Nanobody variants against co-chaperonin GroES

The target, GroES: MNIKPLADRVLILPAPAEEKTIGGIIIPDTAKEKPLKGEVVAVGHGTKDEEMVLKVGDTVLYGKYAGTELEVEGTKYLIMRQSDVLAILG

The starting nanobody, numbered sequentially along the chain: QVQLQESGGGLVQAGGSLRLSCAVSGIGVNSAAMYWYRQAPGKQRELVAIILRFGHLIYADSAKGRFTISRDNTKNTVYLQMDNLKPEDTAVYYCNAYRAGVDYWGQGTQVTVSS

Structure prediction before any mutation:
Amino acid sequence: MNIKPLADRVLILPAPAEEKTIGGIIIPDTAKEKPLKGEVVAVGHGTKDEEMVLKVGDTVLYGKYAGTELEVEGTKYLIMRQSDVLAILG
Amino acid sequence: QVQLQESGGGLVQAGGSLRLSCAVSGIGVNSAAMYWYRQAPGKQRELVAIILRFGHLIYADSAKGRFTISRDNTKNTVYLQMDNLKPEDTAVYYCNAYRAGVDYWGQGTQVTVSS
Repeated sequence: MNIKPLADRVLILPAPAEEKTIGGIIIPDTAKEKPLKGEVVAVGHGTKDEEMVLKVGDTVLYGKYAGTELEVEGTKYLIMRQSDVLAILG
Repeated sequence: QVQLQESGGGLVQAGGSLRLSCAVSGIGVNSAAMYWYRQAPGKQRELVAIILRFGHLIYADSAKGRFTISRDNTKNTVYLQMDNLKPEDTAVYYCNAYRAGVDYWGQGTQVTVSS
């Protein structure tokens, strides 16, 4: 399966459910809109006004309601704009 | 300091198999996106396979169905199993670790496939 994001969009695979800590940092239970972790699996070419800085292999944080969910062959992905990604994890 | 060391290359007849290894120190193989690239003389370096941090696999079209990337977190090693080798697979194979905008490269291992 080959999904090619257009423009400044990226394809994100949400992290497995068992991945509870982010970069070794424990997320407090009191966080109301906990950021979600995922991996970038495909990137668009960018636009004139939005250079693509995300790369395949980046581990990222994104908001709970970011992006559009899509399912291909039983695997759920998210497609979102680069600007919807909150951070790249080290 | 992060170091990658490839091994397992060599001369093999067409139709044969090789398993490449990339021993990693300084980071865990499960903490980075791990890549195999190859470069034939006079050609640009090209992607062969990726194993992402959470286990997602990506293969170049030339590798699909013949090559398998895997990793062993206990040995901190990434593998490339290459089956049904063809003369066009002849190249130096490089291991790469990518994490947070930084690439770490091994020295490469030569694979030569004779007809």

All structures and effects on binding described here were predicted by computer, and none was measured at the bench.

1. L52V left predicted affinity about the same. In CDR2, valine lay against target E39 and V41 just as leucine had, so the extra carbon seemed to matter little here. The starting design remained the running best.

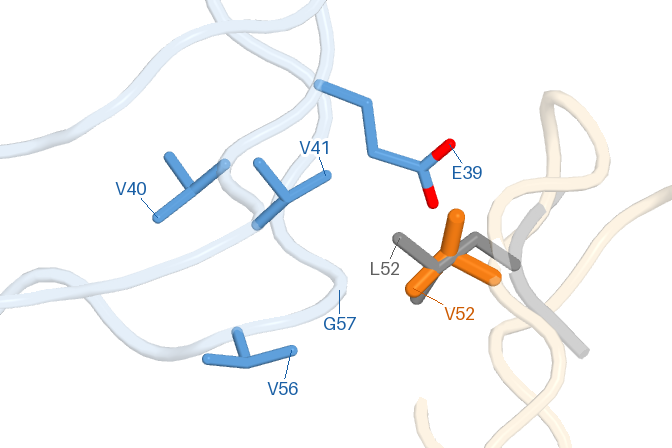
L52V beside target E39, V41 and V56, with the old side chain gray, the new one orange and the target blue. In every panel, a dashed line is a polar contact in that particular model; the text goes by what most predictions agree on, which may be fewer bonds.

2. I58Y/G101Q was predicted to improve binding and became the running best. In CDR2, I58 had grazed target V41 and V56, whereas the tyrosine found no steady partner. In CDR3, G101 had only brushed target D58, and glutamine extended that light contact to target V53 and I88. Such faint contacts did not explain the gain or single out either change.

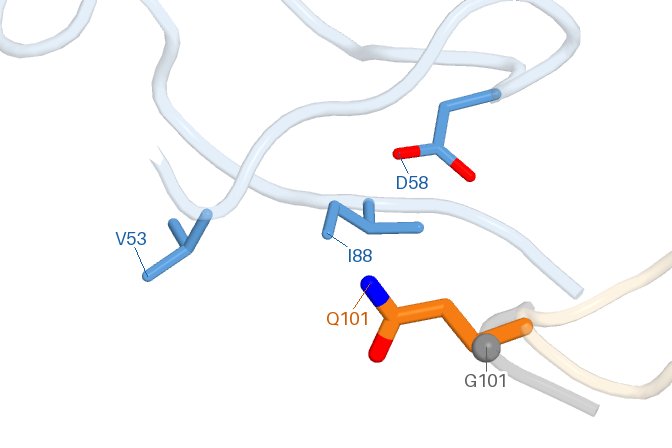
G101Q with target V53, D58 and I88.

3. S31E/Q101L came out behind in the prediction and was dropped. Binder position 31, in CDR1, made no lasting contact as either residue. L101 settled against target I88 but lost glutamine's light touch on target V53 and D58. That hydrophobic pairing looked reasonable, and the contacts did not reveal which change was costly.

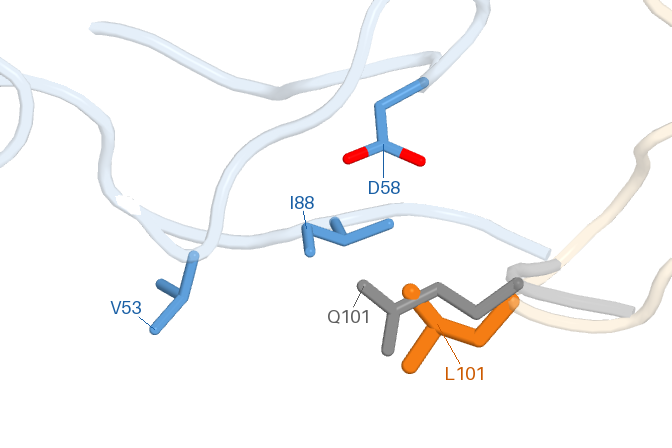
Q101L near target V53, D58 and I88.

4. H56R/Q101E was predicted to impair binding severely and was discarded. The mutant could not be placed reliably on the target. Binder H56, in CDR2, had rested on target V41 and hydrogen-bonded to target Y77, a fit that a long arginine may not reproduce. Glutamate at binder 101 could also have been repelled by target D58.

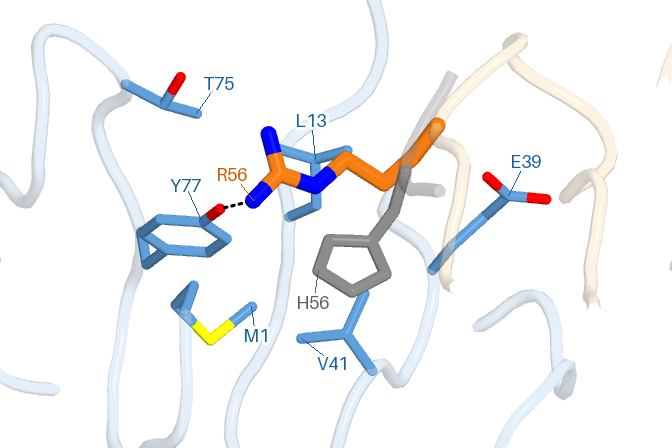
H56R among target L13, E39, V41 and Y77.

5. Y35I/G55T lowered predicted affinity and was not kept. Binder Y35, in CDR1, had hydrogen-bonded to the backbone of target V56, which the shorter, nonpolar isoleucine no longer contacted. Binder T55 merely skimmed target E39, as glycine had, while binder Q101 gained contact with target I88. Lost reach at position 35 was a plausible cause, though it was not tested alone.

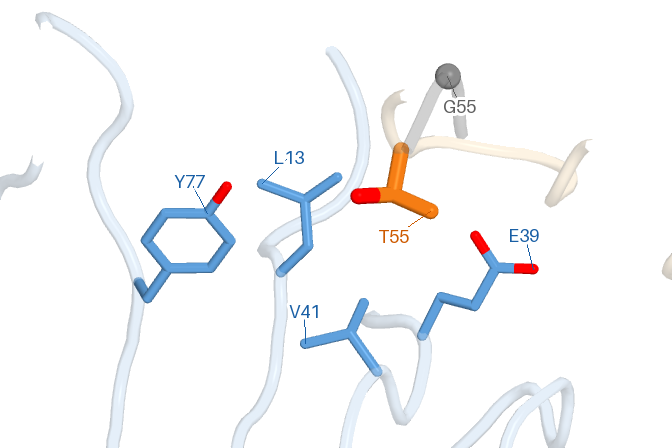
G55T with target L13, E39, V41 and Y77.

6. A33R was predicted to be highly damaging and was rejected. The small CDR1 alanine had sat against target G57, and with arginine no dependable binding mode emerged. A glycine lets a partner approach the backbone closely, so there was probably no room for a long, charged side chain.

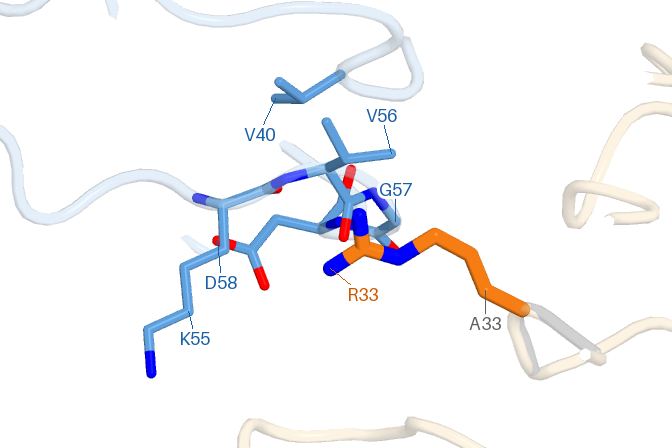
A33R laid onto the earlier design's pose, beside target K55, V56, G57 and D58.

7. Y35W/Y98R was predicted to be tolerated, with no clear gain, so the running best stood. Binder W35 leaned on target V56 in place of tyrosine's hydrogen bond. In CDR3, R98 bonded to the V56 backbone but gave up tyrosine's contacts along target K55, G57 and D58, including a hydrogen bond to D58. Binder Q101 may have compensated by touching target K55 and bonding to target D58 and the backbone of target V53.

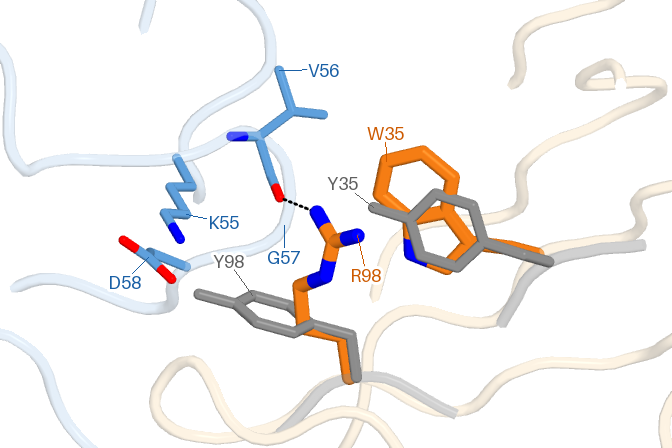
Y35W and Y98R around target K55, V56, G57 and D58.

8. With Y58I/Q101L, predicted affinity decreased, and the mutant was set aside. Binder I58 again grazed target V41 and V56, L101 again met target I88, and binder H56 lost its hydrogen bond to target Y77. Both mutants carrying L101 had now fallen behind, hinting that glutamine suited this partly polar spot better, although each included another change.

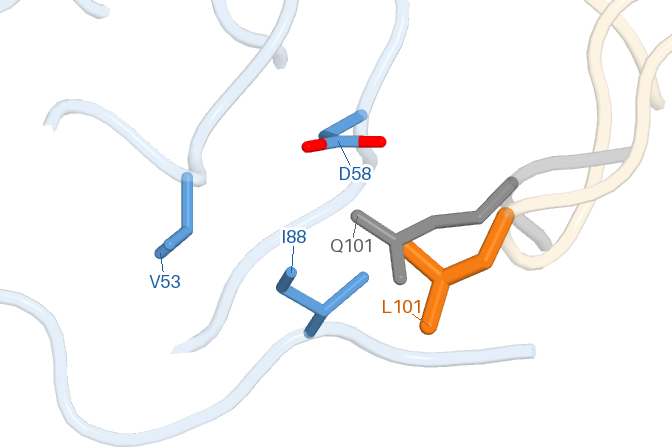
Q101L alongside target V53, D58 and I88.

9. L52G was predicted to be advantageous and became the running best. Leucine had pressed on target E39, V41 and V56, while glycine hardly reached E39. However, the backbones of binder G55 and H56 now hydrogen-bonded to target E39, and binder R53 bonded to the backbone of target G90, although H56 lost its bond to target Y77. Removing bulk may have let CDR2 settle differently.

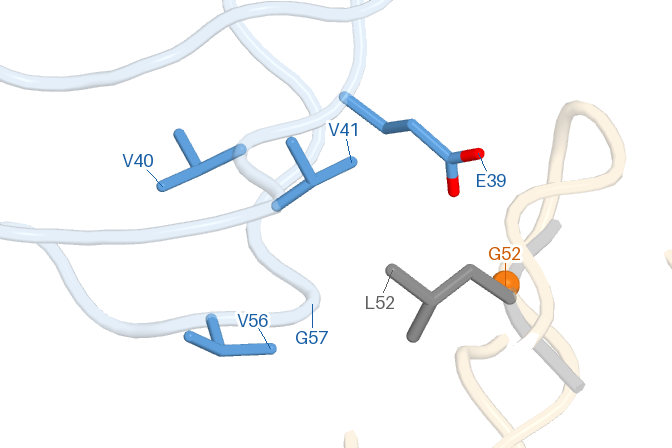
L52G facing target E39, V41 and V56.

10. R53K/F54W came out ahead in the prediction and was carried forward. Binder K53 kept arginine's backbone hydrogen bond to target E39 and its bond to target T59, but not the one to target G90. Like phenylalanine, binder W54 covered target A15, P16, E19 and K37 through E39. It added target P14 but lost T59 and its own backbone bond to E39. Binder H56 regained target Y77 and binder Y58 reached target N2, while binder G55 and H56 released E39 and binder A33 left target G57. The broader ring may have helped, but this pair alone could not show that.

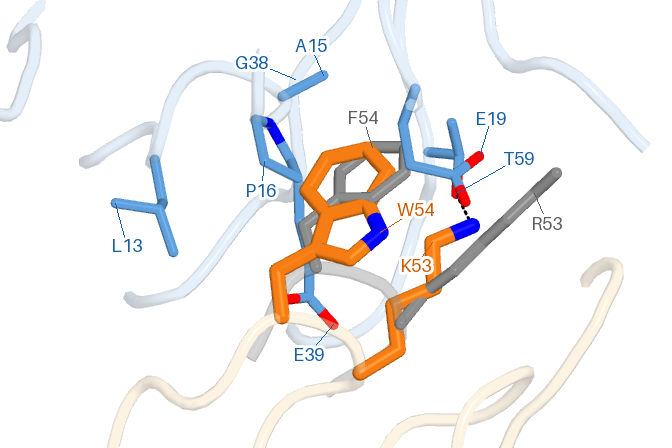
R53K and F54W with target A15, P16, E19, G38, E39 and T59.

11. G52V increased predicted affinity, giving a new running best. Valine filled in against target E39 and V41, where glycine had offered almost nothing. Binder K53 now also lay against E39, and the backbone of binder W54 bonded to it. Valine had been no better than leucine in the starting design, so its value may have depended on the changes made since.

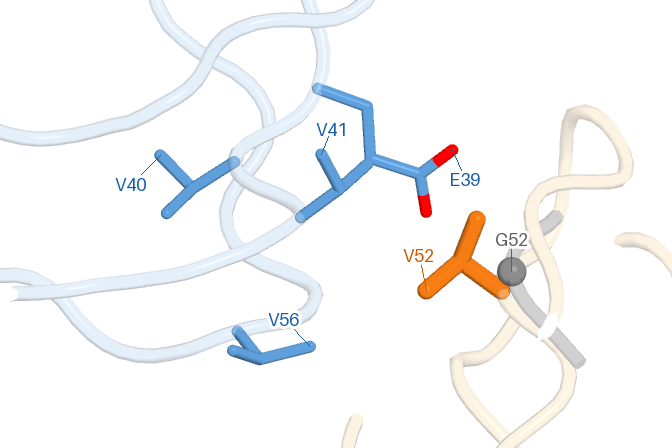
G52V against target E39, V40, V41 and V56.

12. I50Y/V52H fell far behind in the prediction and was abandoned. In CDR2, Y50 kept isoleucine's contact with target V56, and binder Y50, H52 and H56 all hydrogen-bonded to target E39. H52 also bonded to the backbone of target G57 but left target V41. Binder K53 lost its hold on E39, and W54 slipped off target P14. The new bonds may have come at the price of a poorly seated loop.

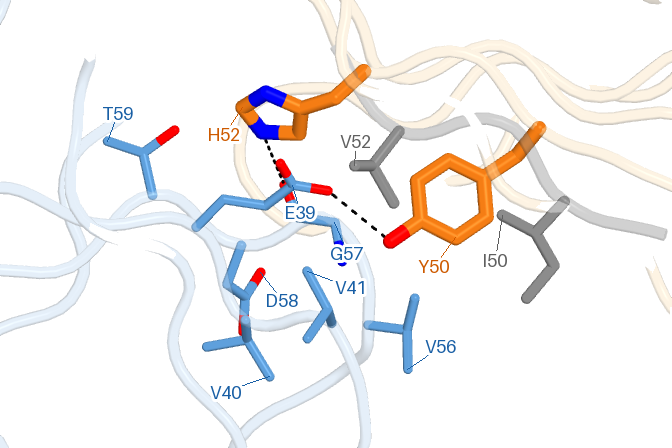
I50Y and V52H around target E39, V41, V56 and G57.

13. V52L/Q101K sharply decreased predicted affinity and was not retained. Binder L52 added target V56 to valine's contacts, but binder Y35 and I50 stopped resting on that residue, and binder Y59 lost a backbone bond to target N2. Binder K101 traded target I88 for a salt bridge with target D58 and a bond to the backbone of target V53. Leucine may have crowded its neighbors, though the lysine could also have been responsible.

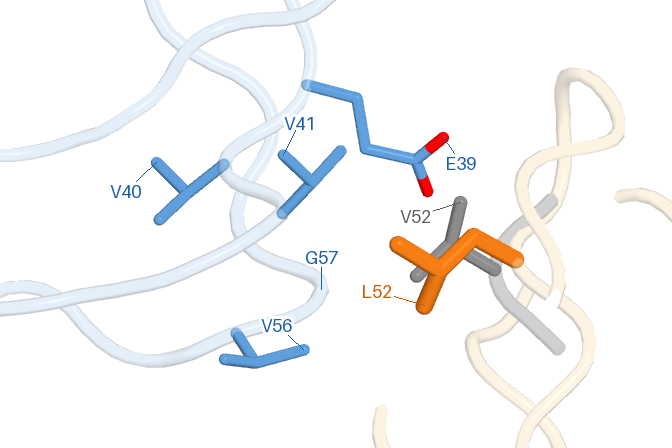
V52L next to target E39, V41, V56 and G57.

14. Y98K/D103Y was predicted to be very damaging and was dropped. No convincing complex emerged. In CDR3, Y98 had lain along target K55 through D58 and hydrogen-bonded to D58, while D103 had formed a salt bridge with K55. The mutant removed both the ring and the ion pair, and it put a positive charge near the target's lysine.

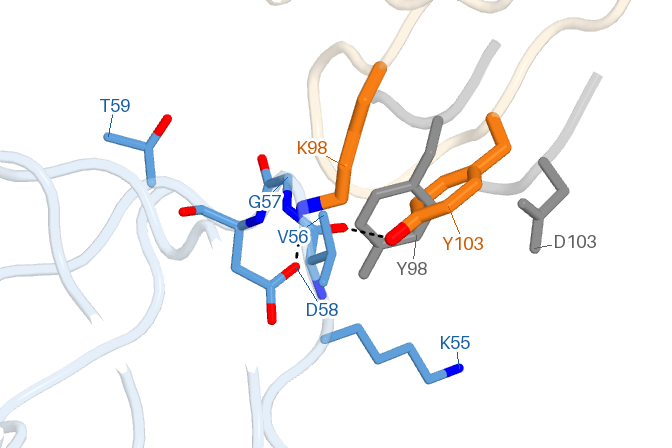
Y98K and D103Y by target K55, V56, G57 and D58.

15. V52K was predicted to impair binding greatly, so valine stayed. The mutant had no reliable placement on the target. Although target E39 offered an opposite charge, lysine was probably too long and too polar for the space valine had occupied beside target V41.

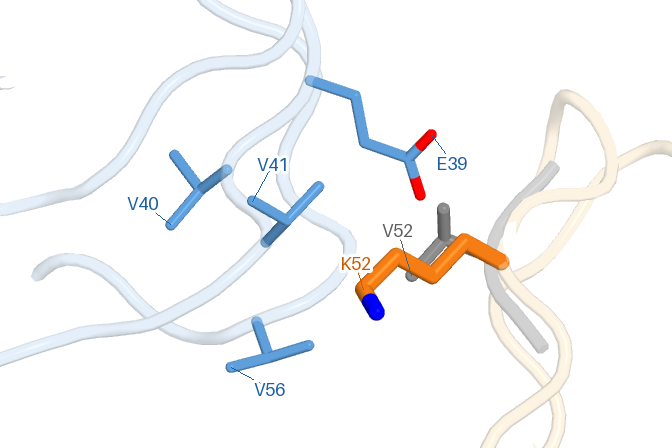
V52K with target E39, V40, V41 and V56.

16. W54F reduced predicted affinity, and tryptophan was kept. Binder F54 retained the backbone bond to target E39 and contact with target A15, P16 and G38. It picked up target L13 but no longer covered P14, E19 or K37. This lone reversal suggested that the larger ring was useful for spanning the patch.

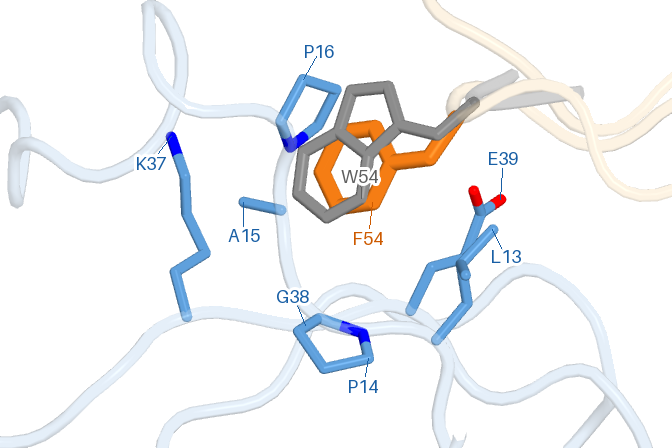
W54F over target L13, P14, A15, P16, K37, G38 and E39.

17. V52I/K53S came out far behind in the prediction and was discarded. Binder I52 touched target E39 and V41 as valine had. Binder S53 kept the backbone bond to E39 but lost lysine's packing there and its bond to target T59. Binder Y35 also eased off target V56, and W54 exchanged target E19 for L13. Either serine's short reach or isoleucine's extra bulk could have unsettled the fit.

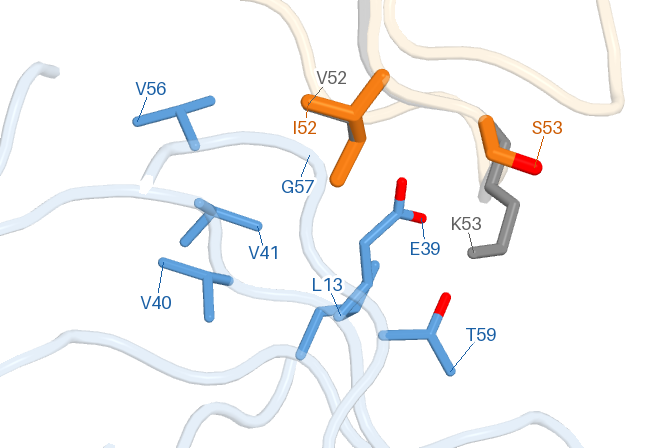
V52I and K53S near target E39, V41 and T59.

18. Y35F/I50Y was predicted to improve binding and became the running best. Binder F35 stayed against target V56 without tyrosine's hydrogen bond. Binder Y50 also kept its contact with V56 and added a bond to the backbone of target V41, while binder D103 lost its salt bridge with target K55. The new bond may have helped, though neither change was tested alone. Since Y50 was accommodated here, V52H became the likelier source of trouble in mutant 12.

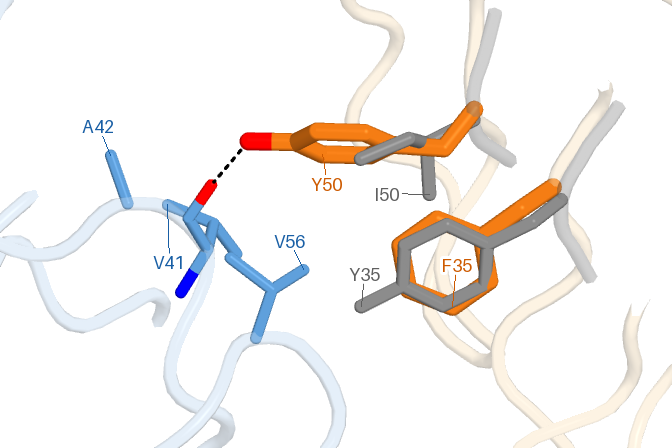
Y35F and I50Y with target V41, A42 and V56.

This last mutant was the best overall. It carried Y35F/I50Y/L52V/R53K/F54W/I58Y/G101Q, had a confidently modelled interface and was predicted to bind far better than the starting design.

Its sequence: QVQLQESGGGLVQAGGSLRLSCAVSGIGVNSAAMFWYRQAPGKQRELVAYIVKWGHLYYADSAKGRFTISRDNTKNTVYLQMDNLKPEDTAVYYCNAYRAQVDYWGQGTQVTVSS

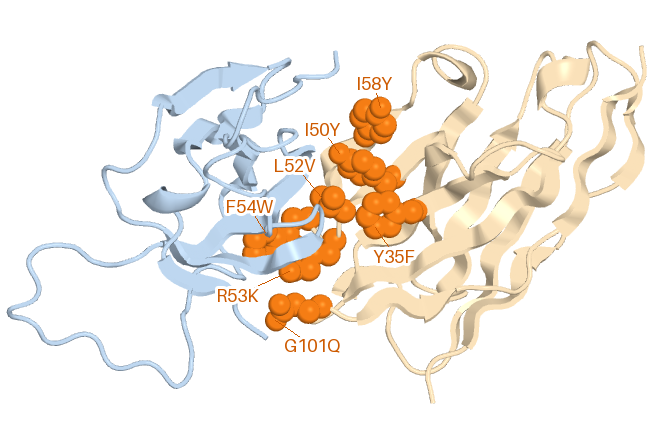
The final complex, with the target pale blue, the binder pale orange and side chains that differ from the start as orange spheres.

The predictions favored a binder that laid CDR2 closely along target E39 and V41. That meant a broad tryptophan at binder 54 over the patch around target P16, a compact valine at 52, and a long side chain such as lysine at 53 reaching target T59, with the backbones of binder 53 and 54 bonding to E39. Binder H56 held target V41 and Y77. Aromatic rings at binder 35 and 50 rested on target V56, and binder Y98 covered target K55 through D58. At the edges, the best design had binder Y58 and Y59 against target N2 and Q101 against target I88, with less certain individual contributions.

The clearest things to avoid were long, charged side chains at binder 33 and 52. Other residues larger than valine at 52, serine at 53, and leucine or a charge at 101 also fared poorly in the predictions, though only in combination with other changes. Overall, close fit appeared to count for more than added hydrogen bonds or salt bridges.